Student: The target is the 4Fe-4S ferredoxin-type domain-containing protein from Candidatus Baumannia cicadellinicola.

Target sequence: MFVETVSFLNKVKYEPLMNKTQVAWINEADCIGCTKCIQLCPVNAIIGTRKAVHTVVRDLCTGCARCIYPCPTDCVVMR

Starting antibody Fv: VH: QVQLVESGAEVKKPGSSVKVSCKASGGDLYYLRVSWVRQAPGRGLEWMGRFYYIYPIKNYAQNFPGRVTITADKSTSTVYMELRSLTSDDTAVYYCARIYGRSALDVWGQGTMVTVSS VL: AIRMTQSPSTLSASVGDRVTITCRASQTDYDYVAWYQQKPGKAPKLLIYDTDKLGSGVPSRFSGSGSGTEFTLTISSLQPDDFATYYCQQIDDDGYWTFGQGTRLEIK

Modelled complex:
């Protein structure tokens, strides 16, 4: 697990993966590829590039829900 | 199939507020996203704000600074738009519409005429 | 927010004509433009979403195209039922929605 690499660029709190009950999920049909969710993910669990749909890597996601608020199309949910 | 039914026409005095309701029915409403759009007589469409039903996340157009509040009542599947500090320039038909996919509005309410006059 | 400017503002055409309405965005961002048809006294109806995808129940004579800052709606063979006002619409990075000012299509 590359926890140190994931948190390297952001001084944000990291929660253990073992404590999550829900993780972020991106409805790709609603995603415009704005990259705002990647920019806020403290553990770099989201893959995508500008104008391409984005996907959450479930095993990396801590369930912090920070990616929900900035989404311009409201395509992110916790499940 | 989702349907949106809006509240009836209203006549308001300047300085007052109006609250338009939008009742959603049919289909799966869990992930409902709604936009509010208005149209003054003889004018074009003007976006007012959007609402994400499951997480009450709201974005408001900057043309209505501090005047718009969007809320919902999940027990009745109803979304509300309140516009405060009304002037005659707010005379318009107010629509709610379901957001489909990335940005499209595929299901529209019938519209609510709000008339602001002395 | 993105400004959307439609041209022409008014268009007169005959039944059977091919007509094109243009929508220009003030900046290049996303190619997810929607087009709407609105008749007097009625709510708008979705014609095109995601720039080139046909809405449910929309006749195939309607088509959309474009990228970057220029988007078009085309009616391949104008019918009497197509008399209406047409609006384009886009969304920006911050979730702000912008409509074009509208194009009124008059059928002679």

Tutor: Every structure and binding change here is a computed prediction, unconfirmed by measurement.

Student: Numbering each chain sequentially, the first mutant has I to L at VH position 54 and I to R at VH position 99. Does predicted recognition improve?

Tutor: Yes, it improves, and this becomes the reference. Neither isoleucine had a steady contact. In CDR-H3, VH R99 now forms a salt bridge with target D74 and a hydrogen bond to the target T73 backbone. In CDR-H2, VH L54 grazes target V77, which VH Y52 now also meets. The charge pairing plausibly helps, but the edits share the credit.

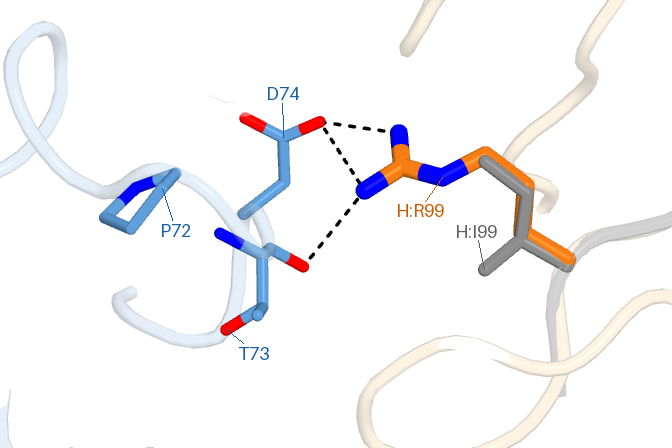
I to R at VH position 99 near target P72, T73 and D74, with the old binder overlaid on the new pose (old side chain gray, new orange, target residues blue). In every panel, a dashed line is a polar contact in that particular model; only those that persist from model to model count as bonds in the text.

Student: Is R to T at VH position 102, with D to T at VL position 93, likely to harm binding?

Tutor: Yes, likely harmful. VH R102 reaches from CDR-H3 to hydrogen-bond with the backbone of target E28, A29 and C31. The shorter threonine only rests against target D30 and I32. In CDR-L3, VL T93 trades a salt bridge with target R50 for contact with target C34. VH R50 also loses its hold on target C71 and P72.

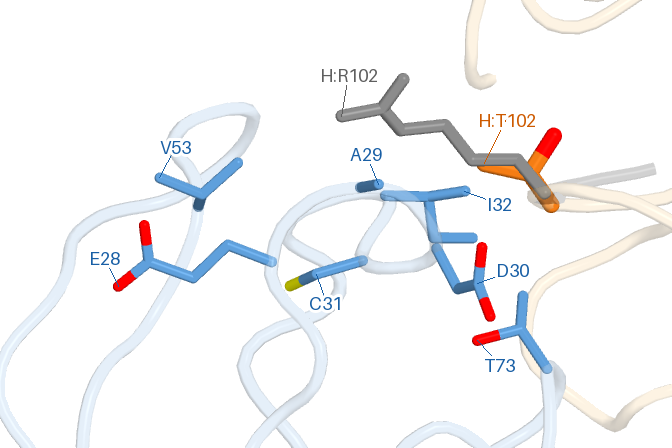
R to T at VH position 102, beside target E28 to I32.

Student: Should R to Y at VH position 50, with R to L at VH position 102, count as a predicted gain of binding?

Tutor: No, it is predicted to lose binding heavily. In the reference, VH R50 in CDR-H2 pairs with target D74 and bonds to the backbone of target C71 and P72. The mutant has no reliable docking arrangement, so I can only infer that both arginines' charge and hydrogen bonds may be missed.

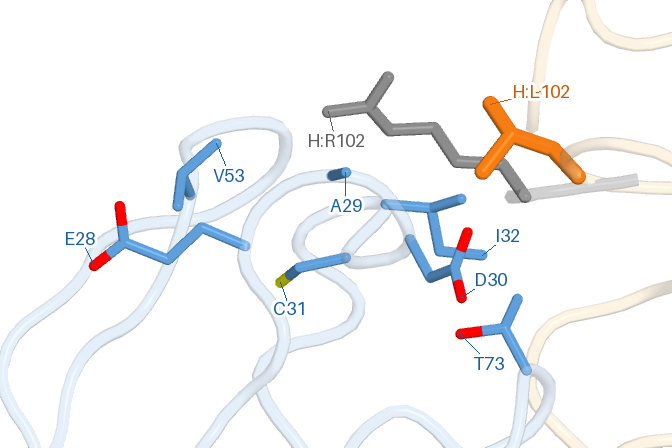
R to L at VH position 102, with target E28 to I32.

Student: Should R to W at VH position 50, with R to F at VH position 102, bind worse than the reference?

Tutor: Yes, far worse by prediction, and its placement is uncertain. Aromatic rings offer bulk but cannot reproduce arginine's pairing with carboxylates and backbone oxygens.

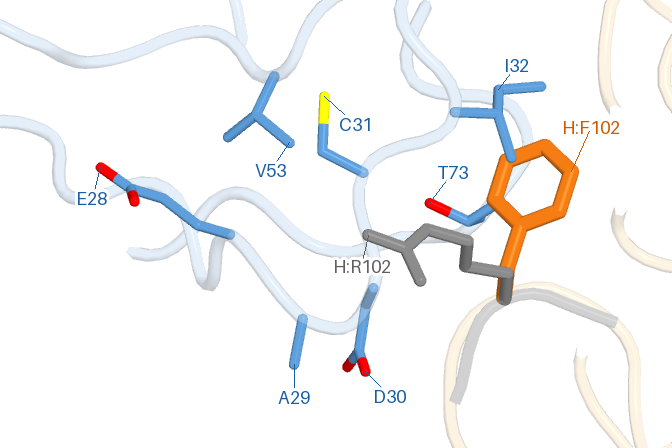
R to F at VH position 102, overlaid on the reference pose near target E28 to I32.

Student: Do I to T at VH position 57 and R to S at VH position 102 improve predicted recognition?

Tutor: No, it worsens greatly, and no dependable complex emerges. VH I57 in CDR-H2 normally lies against target I68 and Y69. Threonine offers less nonpolar surface there, and serine lacks arginine's reach, so either could matter.

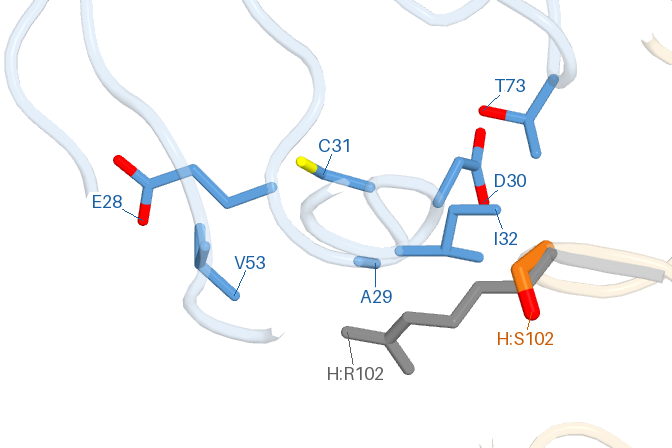
R to S at VH position 102, beside target E28 to I32.

Student: Is Y to M at VH position 55, with G to M at VL position 95, likely to be harmful?

Tutor: Yes, likely very harmful. In the reference, VH Y55 in CDR-H2 sits against target I68 and V77 and bonds to the target M78 backbone, while VL G95 in CDR-L3 skims target P72. The mutant's pose is unresolved, but losing the ring and adding bulk at the glycine are both plausible costs.

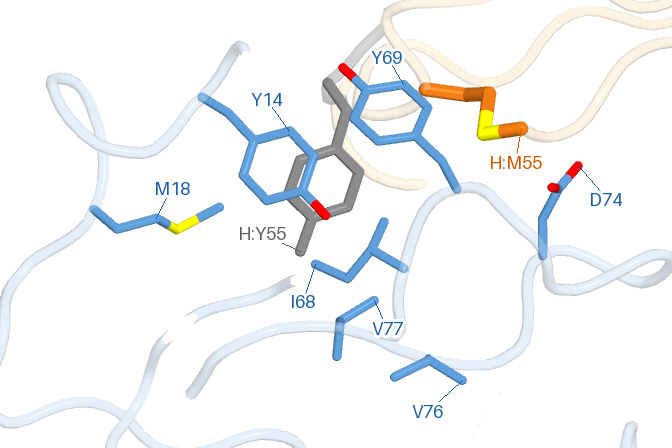
Y to M at VH position 55, overlaid on the reference pose near target I68, Y69, V76 and V77.

Student: Is R to K at VH position 102, with Y to P at VL position 30, a predicted gain?

Tutor: No, a predicted loss. Lysine keeps the charge and the backbone bond to target A29, but not those to target E28 and C31. In CDR-L1, VL Y30 covers target I32, C34 and K51 and hydrogen-bonds to target R50, whereas proline keeps only I32. Neighboring VL D29 also loses its bond to target K51.

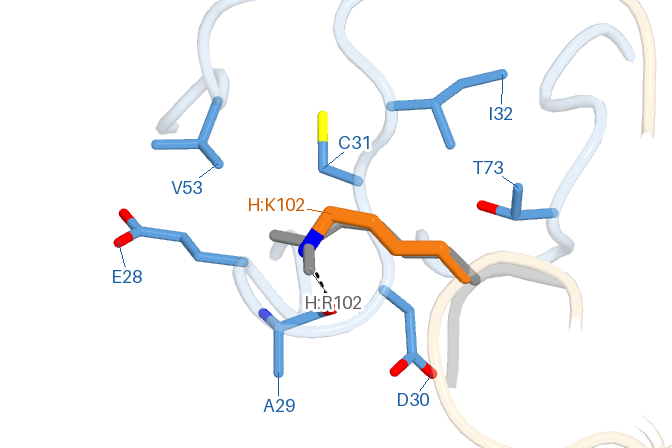
R to K at VH position 102, with target E28 to I32.

Student: Should R to M at VH position 102, with W to Y at VL position 97, bind worse than the reference?

Tutor: Yes, it is expected to be far worse, with no trustworthy pose. VL W97 in CDR-L3 has no steady target contact, so I suspect methionine, which is long but cannot donate arginine's hydrogen bonds. An indirect effect of the VL edit remains possible.

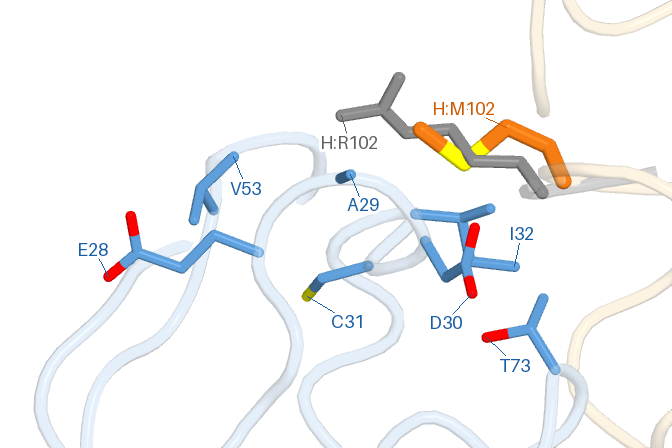
R to M at VH position 102, near target E28 to I32.

Student: Do Y to F at VH position 52 and P to G at VH position 56 improve predicted recognition?

Tutor: Yes, it improves, and both CDR-H2 edits join the reference. VH F52 keeps tyrosine's contacts with target D74 and V77, so the hydroxyl seems dispensable. VH G56 gives up proline's faint contact with target Y69, and VH L54 settles against target V77. Added loop flexibility may allow that fit.

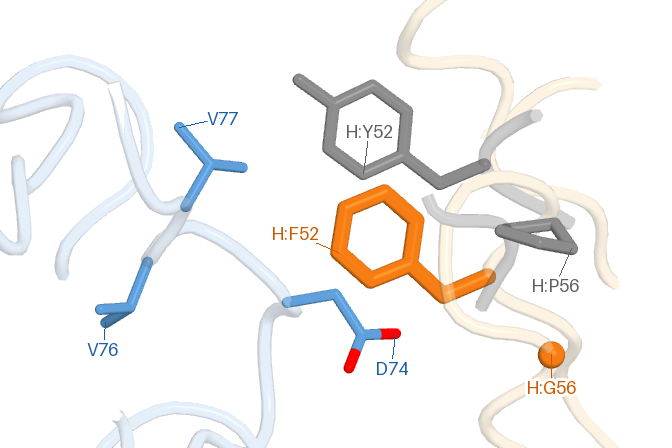
Y to F at VH position 52 and P to G at VH position 56, with target D74, V76 and V77.

Student: Is Y to H at VH position 55, with D to G at VL position 29, likely to be harmful?

Tutor: Yes, likely harmful, though the contacts don't show why. Histidine retains contact with target I68 and V77 and the bond to target M78. Glycine preserves the backbone bond to target K51, but removes a negative charge near a basic patch.

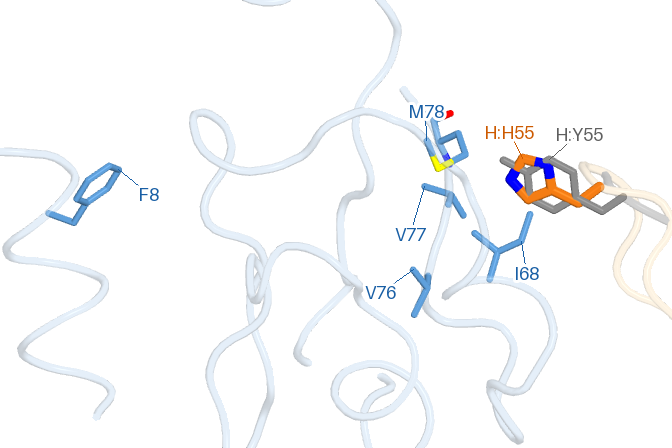
Y to H at VH position 55, beside target I68, V77 and M78.

Student: Is K to P at VH position 58, with S to A at VH position 103, a predicted gain?

Tutor: Yes, it gains predicted binding and becomes the reference. Neither position, in CDR-H2 and CDR-H3 respectively, steadily contacts the target before or after. VH R33 in CDR-H1 gains packing against target D30, so the benefit may come indirectly through loop shape.

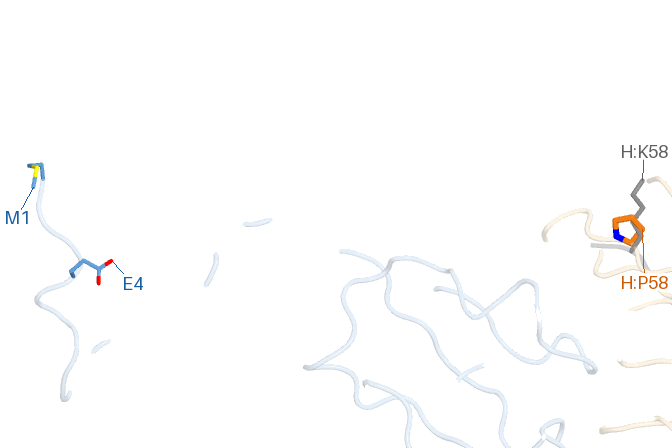
K to P at VH position 58, shown with target M1 and E4.

Student: Should Y to I at VL position 30, with Y to F at VL position 32, bind worse than the reference?

Tutor: Yes, worse in the prediction. VL F32 still meets target I32 as tyrosine did, but VL I30 loses all the old ring's contacts, and VL D29 lets go of target K51. That makes VL position 30 the likelier cause.

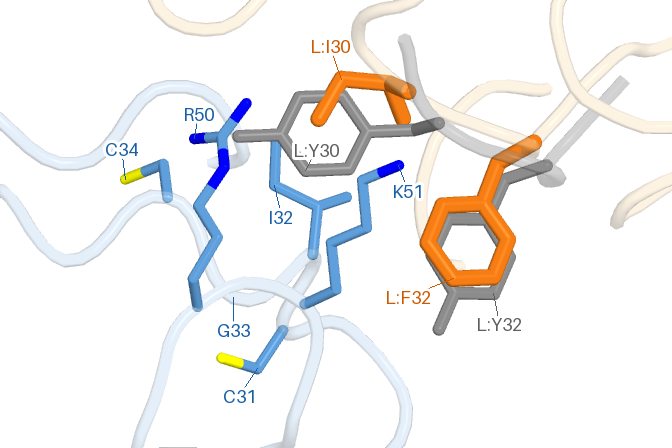
Y to I at VL position 30 and Y to F at VL position 32, near target I32, C34, R50 and K51.

Student: Do R to I at VH position 102 and Y to F at VL position 30 improve predicted recognition?

Tutor: No, it worsens sharply. VH I102 touches target D30 and I32 but makes none of arginine's backbone bonds. VL F30 preserves the ring's packing but loses the hydrogen bond to target R50. Nonpolar contact apparently cannot replace these polar links.

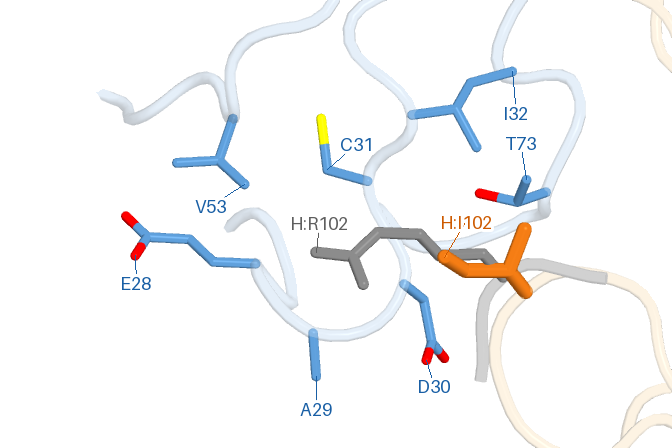
R to I at VH position 102, with target E28 to I32.

Student: Is Y to A at VH position 55, with G to R at VL position 95, likely to be harmful?

Tutor: Yes, likely very harmful. VH A55 touches only target Y69, giving up target I68, V77 and M78. VL R95 spreads along target Y69 to P72 and bonds to the Y69 backbone. Those new contacts either fail to compensate or bring strain of their own.

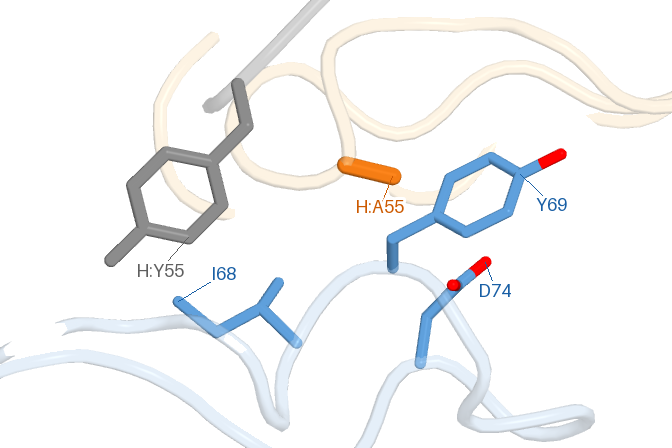
Y to A at VH position 55 near target I68, Y69 and D74, with the old binder overlaid on the new pose.

Student: Is Y to T at both VH position 55 and VL position 32 a predicted gain?

Tutor: No, a large predicted loss. VH T55 merely brushes target I68, V76 and V77, without the bond to target M78, and VL T32 hardly reaches target I32. VH R102 also loses its bonds to target E28 and A29. Threonine seems too small to stand in for these rings.

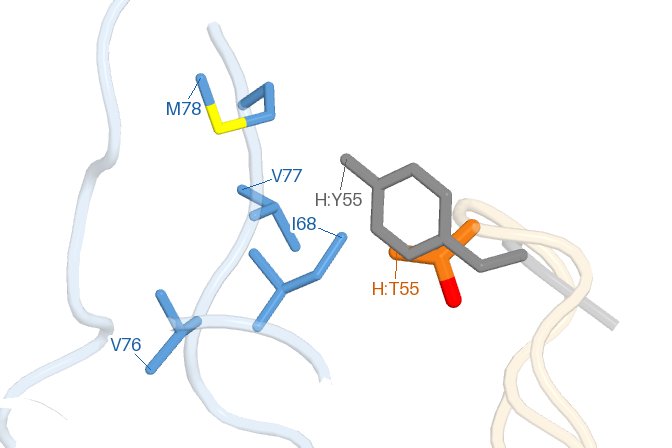
Y to T at VH position 55, beside target I68, V76, V77 and M78.

Student: Should I to L at VH position 57, with W to L at VL position 97, bind worse than the reference?

Tutor: No, it should bind better by prediction, and it becomes the reference. VH L57 meets target Y69 as isoleucine did, and VL position 97 still has no steady contact. VH R99 even loses its bonds to target T73 and D74, so the contacts leave this gain unexplained.

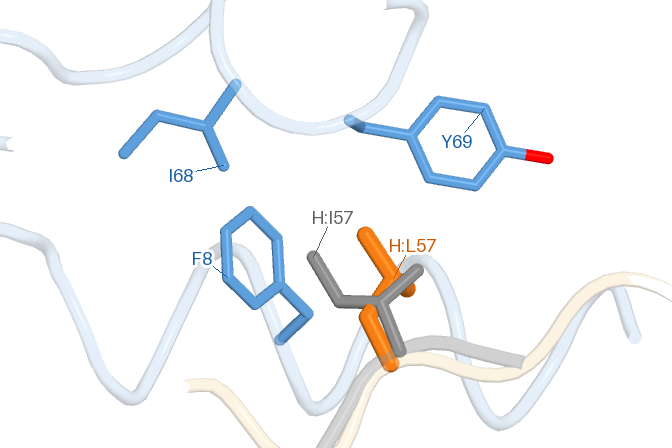
I to L at VH position 57 near target F8, I68 and Y69, with the old binder overlaid on the new pose.

Student: Do R to S at VH position 102 and D to E at VL position 29 improve predicted recognition?

Tutor: No, it worsens. Serine bonds to the target D30 backbone but loses arginine's wider hold on target E28 to I32. VL E29 keeps the backbone bond to target K51 but, despite having the same charge, lacks the salt bridge to target R50 that aspartate makes in this reference.

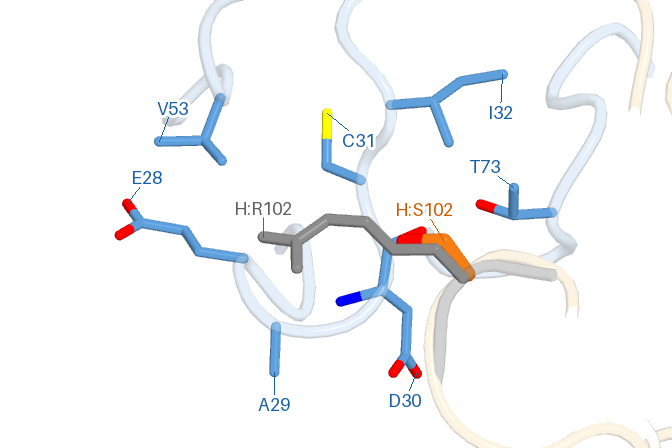
R to S at VH position 102, shown with target E28 to I32.

Student: Is I to V at VL position 91, with G to M at VL position 95, likely to be harmful?

Tutor: Yes, likely very harmful. In CDR-L3, VL V91 meets target I32 more firmly but drops faint contacts with target P72 and T73. VL M95 presses against target P70 and P72, and VL D94 loses its salt bridge to target K36. Added bulk may displace the loop.

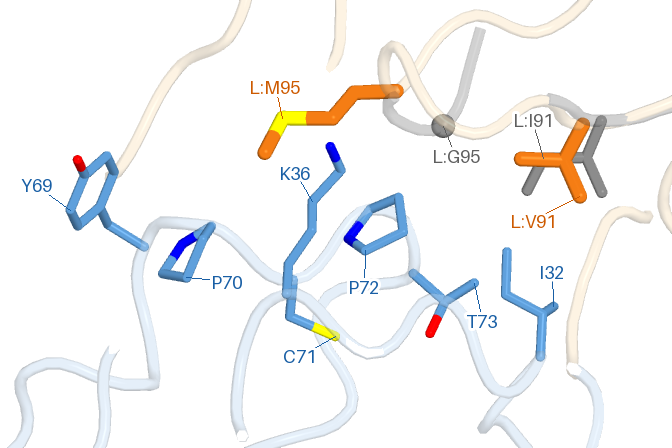
I to V at VL position 91 and G to M at VL position 95, near target I32, K36, P70 and P72.

Student: Which design is best overall?

Tutor: The current reference, which has a confidently modelled interface and is predicted to bind far better than the start. It carries VH F52, L54, G56, L57, P58, R99 and A103, plus VL L97.

Final sequence: VH: QVQLVESGAEVKKPGSSVKVSCKASGGDLYYLRVSWVRQAPGRGLEWMGRFFYLYGLPNYAQNFPGRVTITADKSTSTVYMELRSLTSDDTAVYYCARRYGRAALDVWGQGTMVTVSS VL: AIRMTQSPSTLSASVGDRVTITCRASQTDYDYVAWYQQKPGKAPKLLIYDTDKLGSGVPSRFSGSGSGTEFTLTISSLQPDDFATYYCQQIDDDGYLTFGQGTRLEIK

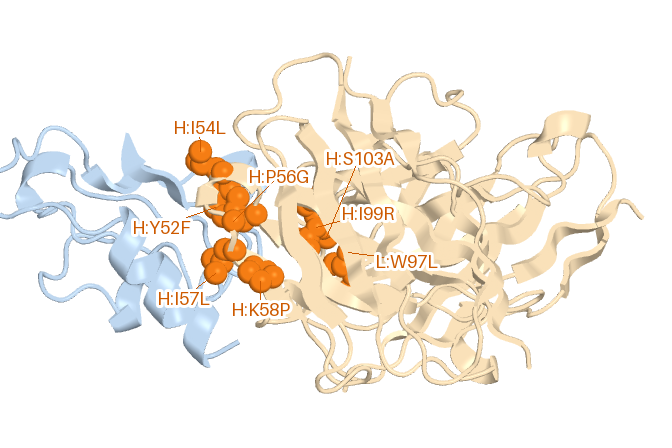
The final complex, with the target pale blue, the binder pale orange and side chains that differ from the start as orange spheres.

Student: What does this target want from a binder?

Tutor: The edits all come in pairs, so individual preferences are inferences. The predictions favor arginines facing the target's acidic residues and exposed backbone: VH R102 along target E28 to I32, VH R33 at target D30 and T73, and VH R50 at target C71 and D74. On the basic side, they favor VL D29 and D93 at target R50, and VL D94 at target K36.

They also favor VH Y55 against target I68, V77 and M78, supported by VH Y31 and L54 at target V77, VH F52 at target D74 and VH L57 at target Y69. Around target I32 they favor rings at VL positions 30 and 32, with the VL Y30 hydroxyl reaching target R50.

They argue against replacing VH R102, even with lysine, replacing VH Y55 or VL Y30, or putting a large side chain at VL G95. The predicted gains come with those anchors intact and the residues around them adjusted.